# Side-chain preferences of a minibinder against a Prevent-host-death protein

A helical phenylalanine, with a tyrosine and a lysine nearby, marked the binding site on the target, a Prevent-host-death protein from Cystobacterineae. A 64-residue minibinder was edited against this site, each variant being made from the current lead and compared with it. All complexes were modeled, and every outcome is a prediction drawn from those models rather than a measurement.

Target sequence: MTPLPDARLALRRGQAVVLVTGRPLRILLPDATGFLTMKERAKRELRPDKTKDSFDMFAYVKLVGPQSVRASLLQAGEAGRALRDRLLTLFWNTEAPGPRDVIRYAASLDADEQALLAQAAVDLFAEL

Starting binder sequence: GNKDRAEEMEGMKKYVDEIDKEFYEKIIEKLRNAGDDENVLSEEEQAQLQLVAFHALAQMLFIS

Predicted starting complex, target first:
Amino acid sequence: MTPLPDARLALRRGQAVVLVTGRPLRILLPDATGFLTMKERAKRELRPDKTKDSFDMFAYVKLVGPQSVRASLLQAGEAGRALRDRLLTLFWNTEAPGPRDVIRYAASLDADEQALLAQAAVDLFAEL
Amino acid sequence: GNKDRAEEMEGMKKYVDEIDKEFYEKIIEKLRNAGDDENVLSEEEQAQLQLVAFHALAQMLFIS
């Protein structure tokens, strides 16, 4: 997947460092369980017709890594396990709301790229 | 420092969602004007900035 700009990502205790043309960009990342709780709830309860929350969840898990996200969710006890289950459901297959939202958010991509992105999102969340 | 952070944020501004740009620019100006103050942003501003900046990063990396 896909064209990242000439960027390399380093994760350091809540900070993403991205090199673009050799100059670092430093962005403080939100907590995994907190971020995903907020975004999943927004998608499910507040604005289910918007696509941004599902895209943000996909991007977060992709950047942070599904193994690290899983560890964070499981460490949060029953609420974290329940969130993990809802995330697995949200991204269950390419027809589920998560991947459909990701495609709609990425409307500038052509159909073949969108299909690859949707399957990548499914595969990514299956690792949680 | 604050000025370095503001310039990093300026480089990301074009990826910020339009609805969030006014907030994002306000934060840049606060940081530019803050000197060495490590407590420029409120807890609420910092929390909102984390969400807005993450979305901009995601757009840069996955959509652009």
């Amino acid at each position: 997947m896909t064209p990242l700009p000439d960027a390399r990502l380093a994760l350091r205790r809540g900070q993403a460092v991205v090199l673009v043309t050799g100059r670092p960009l430093r962005i403080l990342l939100p907590d995994a369980t907190g971020f995903l709780t907020m975004k999943e709830r927004a998608k499910r309860e507040l604005r289910p017709d918007k696509t941004k929350d599902s895209f943000d969840m996909f991007a977060y898990v992709k950047l942070v890594g599904p193994q690290s996200v899983r560890a964070s969710l499981l460490q949060a006890g029953e609420a974290g396990r329940a969130l993990r289950d809802r995330l697995l459901t949200l991204f269950w297959n390419t027809e589920a709301p998560g991947p459909r939202d990701v495609i709609r958010y990425a409307a500038s991509l052509d159909a073949d790229e969108q299909a690859l992105l949707a399957q990548a999102a499914v595969d990514l969340f299956a690792e949680l | 420092g604050n000025k370095d952070r503001a310039e990093e944020m300026e480089g990301m501004k074009k990826y910020v969602d339009e609805i969030d740009k006014e907030f994002y620019e306000k934060i840049i100006e606060k940081l530019r004007n803050a000197g060495d103050d490590e407590n420029v942003l409120s807890e609420e501003e910092q929390a909102q900035l984390q969400l807005v900046a993450f979305h901009a990063l995601a757009q840069m990396l996955f959509i652009s």

In the starting design, binder helix 3 supplied most of the interface, surrounding target F55 with H55, A58, F62 and I63. Helix 1 lay against the target strand bearing L25, while binder D17 and D20 formed salt bridges with target K52.

## Round 1: F54→M

The helix 3 edit F54→M ranked worse than the starting design. Binder F54 had nestled among target L29, F35, A59, Y60 and L63, whereas the methionine variant could not be placed reliably. A flexible chain may fill this hydrophobic pocket less well than a flat ring.

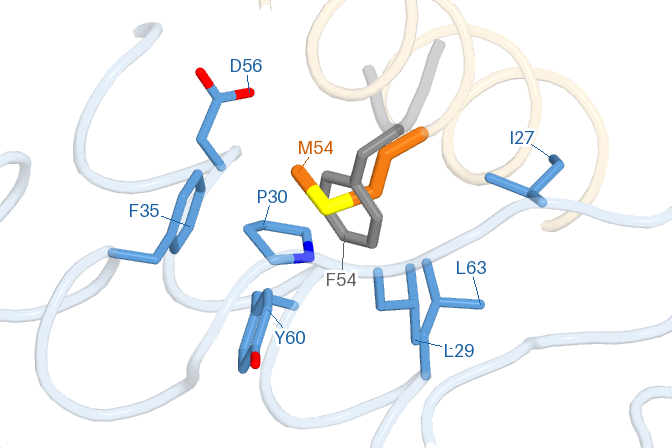
F54→M near target L29, F35, Y60 and L63, with the old side chain gray, the new one orange and target residues blue. Dashes in these pictures mark polar contacts in a single prediction; the text counts only contacts that most of the models share.

## Round 2: F54→P

With F54→P, computed binding went down. No dependable pose emerged, so the cause could only be inferred: proline removes the aromatic ring and, lacking a backbone amide hydrogen, tends to disrupt a helix.

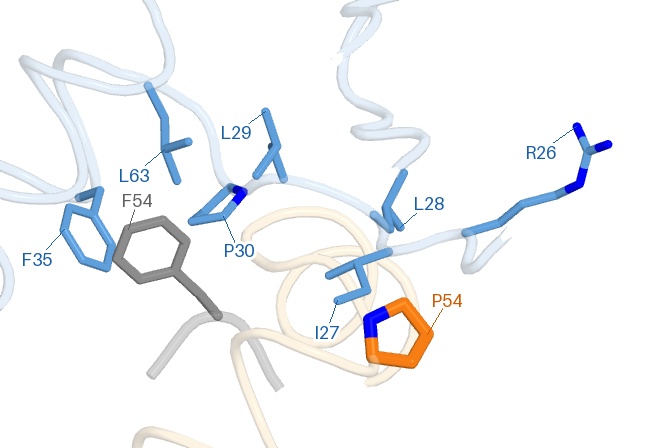
F54→P, overlaid on the earlier design's pose, near target L29, P30, F35 and L63.

## Round 3: F54→L

F54→L was predicted to be deleterious, and the starting design remained the current lead. Its placement was also uncertain. Since leucine is hydrophobic and comfortable in helices, the replacements together suggested that the pocket favored the size and shape of phenylalanine.

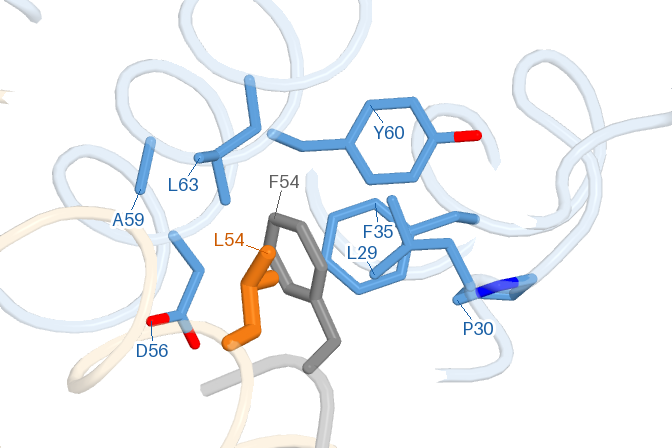
F54→L among target L29, F35, A59, Y60 and L63.

## Round 4: L61→V and I63→L

The pair L61→V and I63→L ranked better and became the current lead. Near the end of helix 3, binder V61 kept the contact with target L4 but no longer reached target L63. Binder L63 lay against target F55, Y105 and A106, as isoleucine had, and binder F62 gained target F58. The helix end may have settled more comfortably, though neither edit could be credited alone.

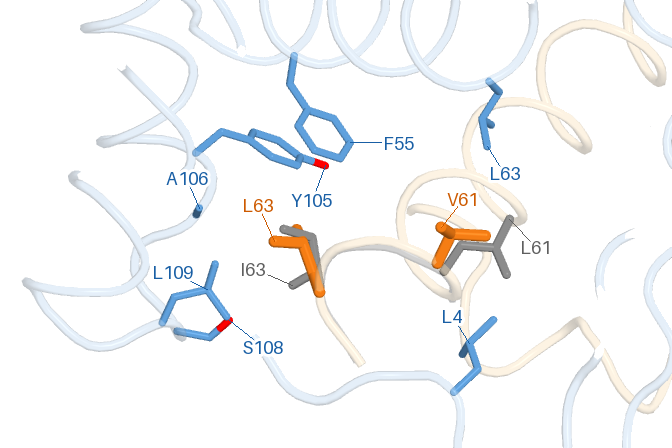
L61→V and I63→L with target L4, F55, L63, Y105 and A106.

## Round 5: F62→L and L63→I

A variant combining F62→L with the reversion L63→I was predicted to bind worse. Binder F62 had spanned target M1, F55, F58, A59, K62 and L63, but leucine reached only F55 and A106. Binder residue 63 left its patch around target Y105 and merely grazed target L4, and the salt bridge from binder D17 disappeared. Losing the ring may have unseated the helix end, although the reversion could also have contributed.

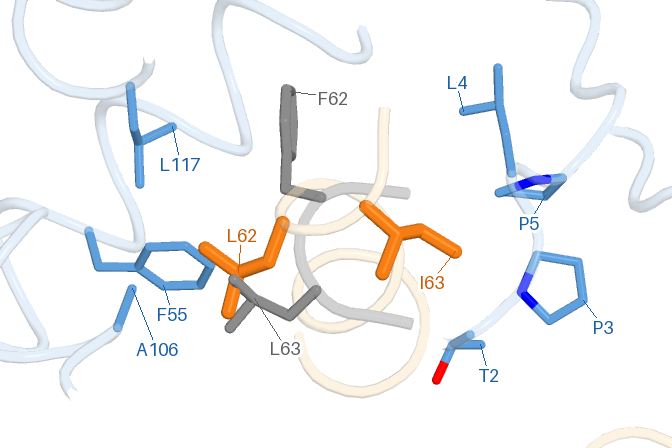
F62→L and L63→I near target L4, F55 and A106.

## Round 6: E8→A

Computed binding went up with E8→A, which was carried forward. In helix 1, the glutamate had rested on target P24 and L25. Alanine kept only L25, while binder E7 gained target R23 and binder M12 gained target V20. A small, helix-favoring residue plausibly suited this largely nonpolar strand surface better than a carboxylate and let its neighbors approach.

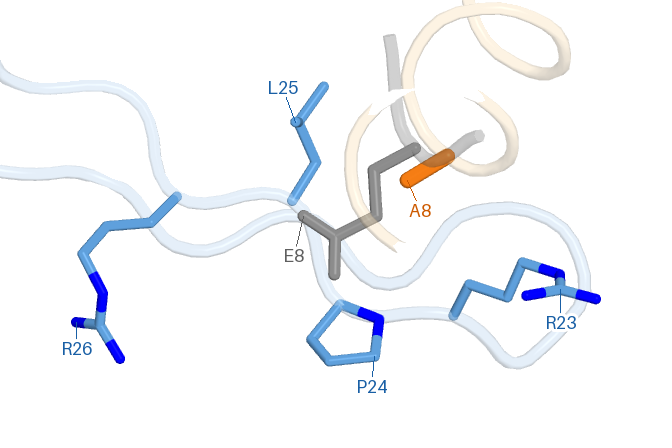
E8→A beside target R23, P24, L25 and R26.

## Round 7: I19→D and Q59→V

Together, I19→D and Q59→V ranked far better, and both entered the current lead. In helix 2, binder I19 had brushed target K52, and aspartate made no lasting contact. In helix 3, valine gave up the glutamine's hydrogen bond to target Y105 and only skimmed target F55 and Y105. Binder L57 also lost target I27.

These contacts did not explain the large gain. Added negative charge near target K52 or a nonpolar group beside the aromatic rings might have helped, but the edits were not tested separately.

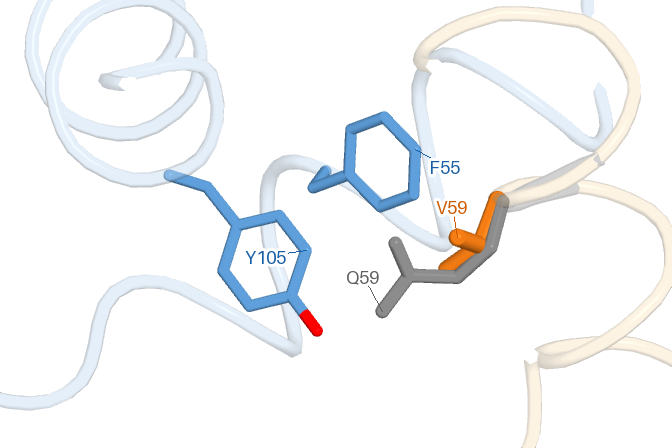
Q59→V beside target F55 and Y105.

## Round 8: G11→I

G11→I lowered computed binding. Isoleucine in helix 1 pressed against target V20, which glycine had scarcely reached, but binder E7 lost target R23 and binder M9 lost target L25. Binder L57 also shifted from target L63 to I27. The branched side chain may have propped helix 1 away from the strands.

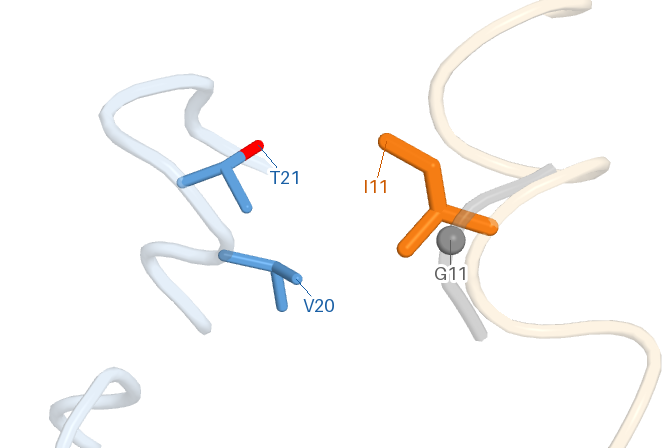
G11→I next to target V20 and T21.

## Round 9: D4→E

The edit D4→E was predicted to be neutral and was not kept. Binder D4, early in helix 1, had only a glancing contact with target R23, and glutamate found no stable partner. Lengthening a peripheral acid apparently mattered little.

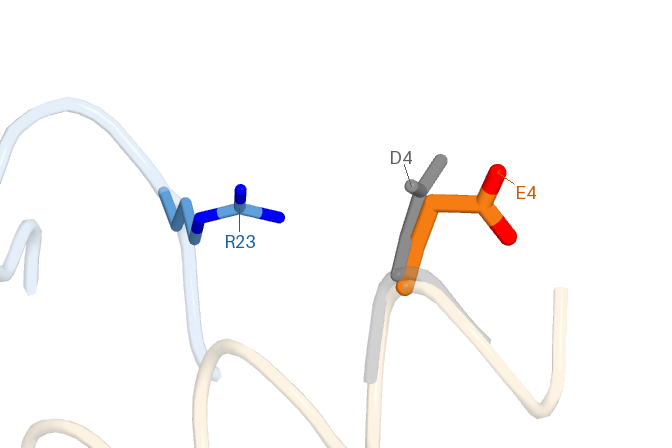
D4→E near target R23.

## Round 10: A53→F and S64→A

Introducing A53→F with S64→A gave a design that ranked worse. In helix 3, phenylalanine retained the alanine's contact with target I27 and added L25, while the terminal binder residue lost its faint contact with target T2 and P3. Binder L57, F62 and L63 lost target L63, F58 and L109, respectively. The bulky ring may have displaced the rest of the helix, though a cost from S64→A could not be excluded.

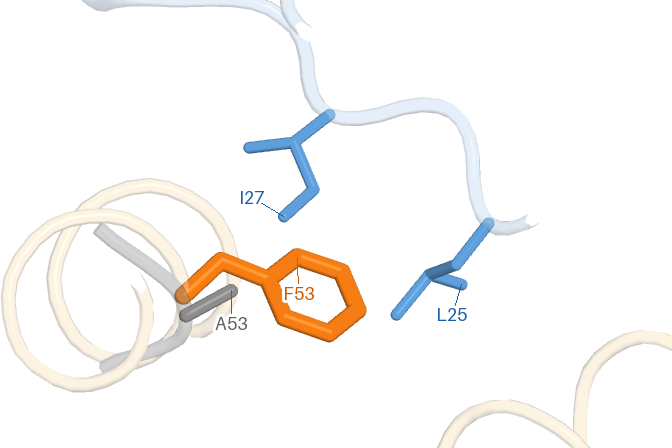
A53→F beside target L25 and I27.

## Round 11: Y15→F

Y15→F left computed binding essentially unchanged, so the current lead stood. Neither ring at this helix 1 position engaged the target consistently, suggesting that the hydroxyl was dispensable. Binder L57 lost target L63 without an evident penalty.

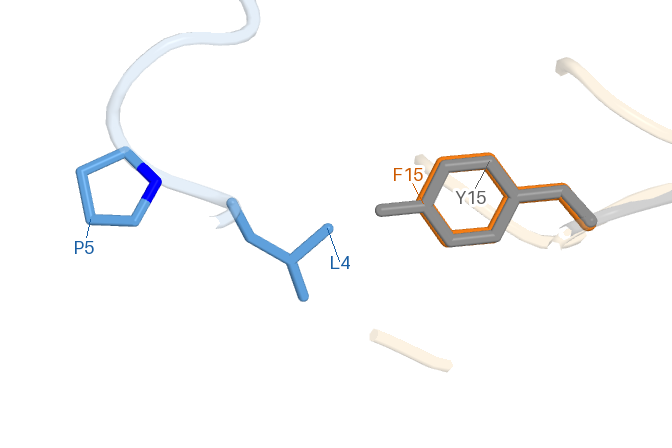
Y15→F with target L4 and P5.

## Round 12: K14→P and A58→G

The combination of K14→P and A58→G ranked about level with the current lead and was not adopted. Binder position 14 had no persistent target contact as either residue. Glycine loosened the contact of binder A58 with target F55, while binder V59 moved onto that ring and binder M12 lost target V20. Proline and glycine usually destabilize helices, but no net cost appeared in the ranking.

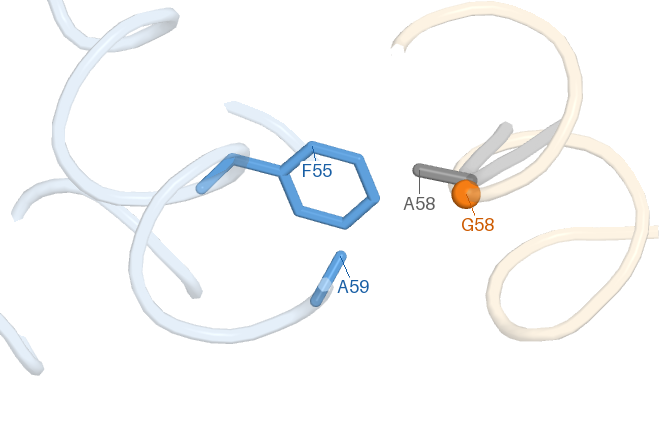
A58→G beside target F55 and A59.

## Round 13: D4→E and M60→L

Pairing D4→E with M60→L was predicted to be neutral, and neither was retained. Binder E4 again lacked a steady partner. In helix 3, leucine exchanged the methionine's contact with target V18 for target L4 and A7. As D4→E alone had made little difference, this looked like an even trade of hydrophobic contacts.

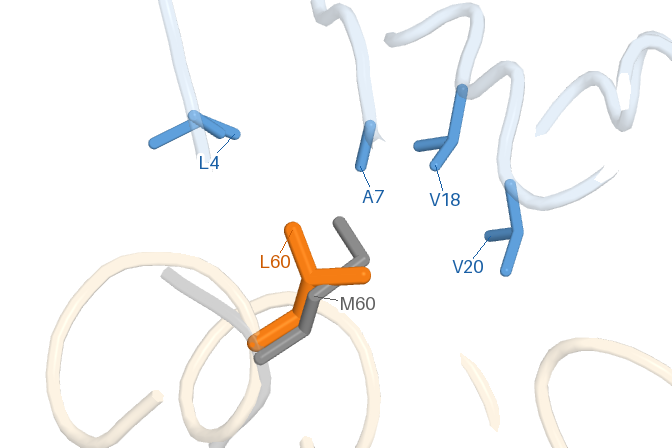
M60→L among target L4, A7, V18 and V20.

## Round 14: A58→G

On its own, A58→G ranked about the same as the current lead, which kept alanine. Glycine only grazed target F55 and A59, so the methyl group resting on F55 seemed to contribute little. The result also implied that K14→P had been roughly neutral in round 12.

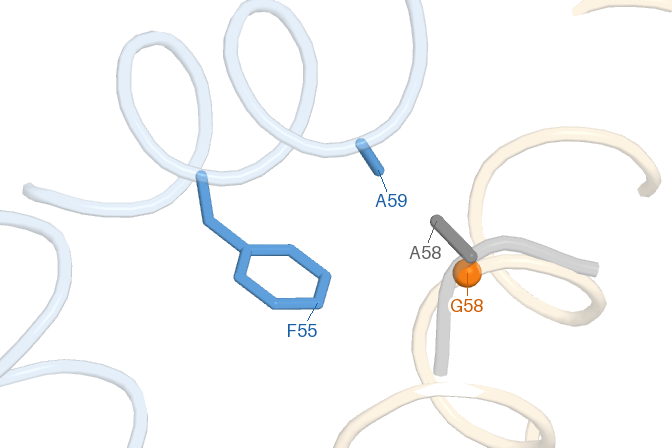
A58→G with target F55 and A59.

## Round 15: L51→A and L63→S

Computed binding fell sharply with L51→A and L63→S. Binder L51 had covered target F35 and M38, which alanine hardly reached. Binder L63 had sat among target F55, Y105, A106 and L109, where the small, polar serine kept only marginal contact with the rings. Binder Q50 also lost its packing against target L28. Stripping hydrophobic bulk from separate parts of helix 3 probably caused the drop, but each edit's share was unresolved.

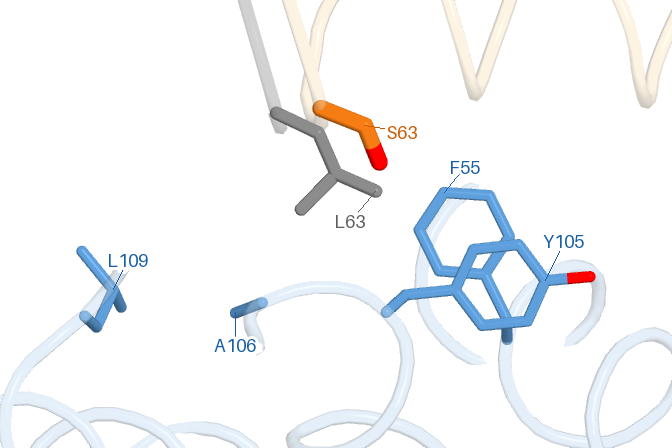
L63→S among target F55, Y105, A106 and L109.

## Round 16: Q50→W and L51→M

The variant carrying Q50→W and L51→M was predicted to bind far worse. Binder Q50, in helix 3, had hydrogen-bonded to the backbone of target L28 and L29 and lain against L28 and P30. Tryptophan kept only the packing against L28. Binder M51 retained target F35 and M38 and added K39, while binder E7, M9 and A53 lost contacts with the target strands.

A new salt bridge from binder D19 to target K50 did not compensate. Loss of the glutamine amide's hydrogen bonds was a plausible cause, although no variant isolated it.

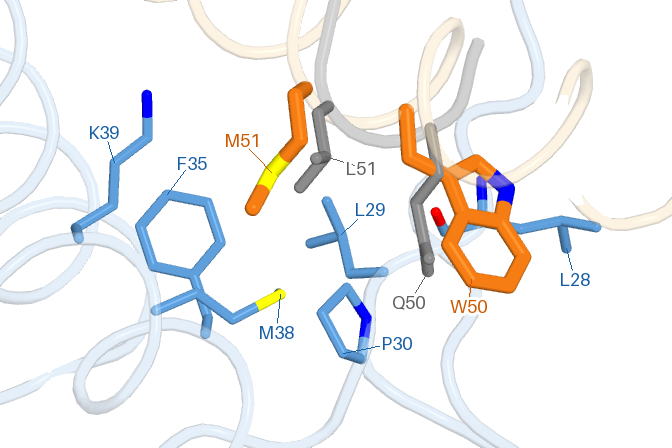
Q50→W and L51→M with target L28, L29, P30, F35, M38 and K39.

## The design with E8→A, I19→D, Q59→V, L61→V and I63→L

The best design overall came from round 7 and included the edits of rounds 4 and 6. It ranked far better than the start, and its interface was predicted with confidence.

Final binder sequence: GNKDRAEAMEGMKKYVDEDDKEFYEKIIEKLRNAGDDENVLSEEEQAQLQLVAFHALAVMVFLS

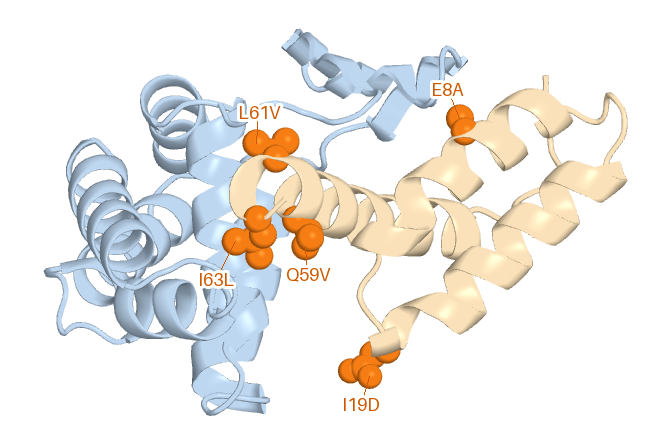
The whole final complex, with the target pale blue, the binder pale orange and side chains that differ from the start as orange spheres.

## What the predictions favored

The predictions favored a largely hydrophobic face on binder helix 3. The clearest preference was for phenylalanine at position 54, in the pocket lined by target L29, F35 and Y60. Paired edits supported, less directly, phenylalanine at binder position 62 beside target F55 and F58, leucine at 51 against target F35 and M38, and leucine at 63 by target Y105.

Polar contacts accompanied this face: binder Q50 bonded to the target backbone, binder H55 to target D56 and Y105, and binder D17 and D20 to target K52. Of these, only Q50 was varied. The ranking also favored small residues at binder positions 8 and 11, facing the target strands, and the combination of binder D19 and V59. Binder positions 4, 14, 15, 58 and 60 tolerated the replacements tried.

The predictions argued against replacing binder F54 or adding bulk at position 11. With the caution due to paired edits, they also disfavored enlarging binder A53, removing the ring of F62, shrinking the leucines at 51 and 63, and trading the hydrogen bonds of Q50 for a large aromatic side chain.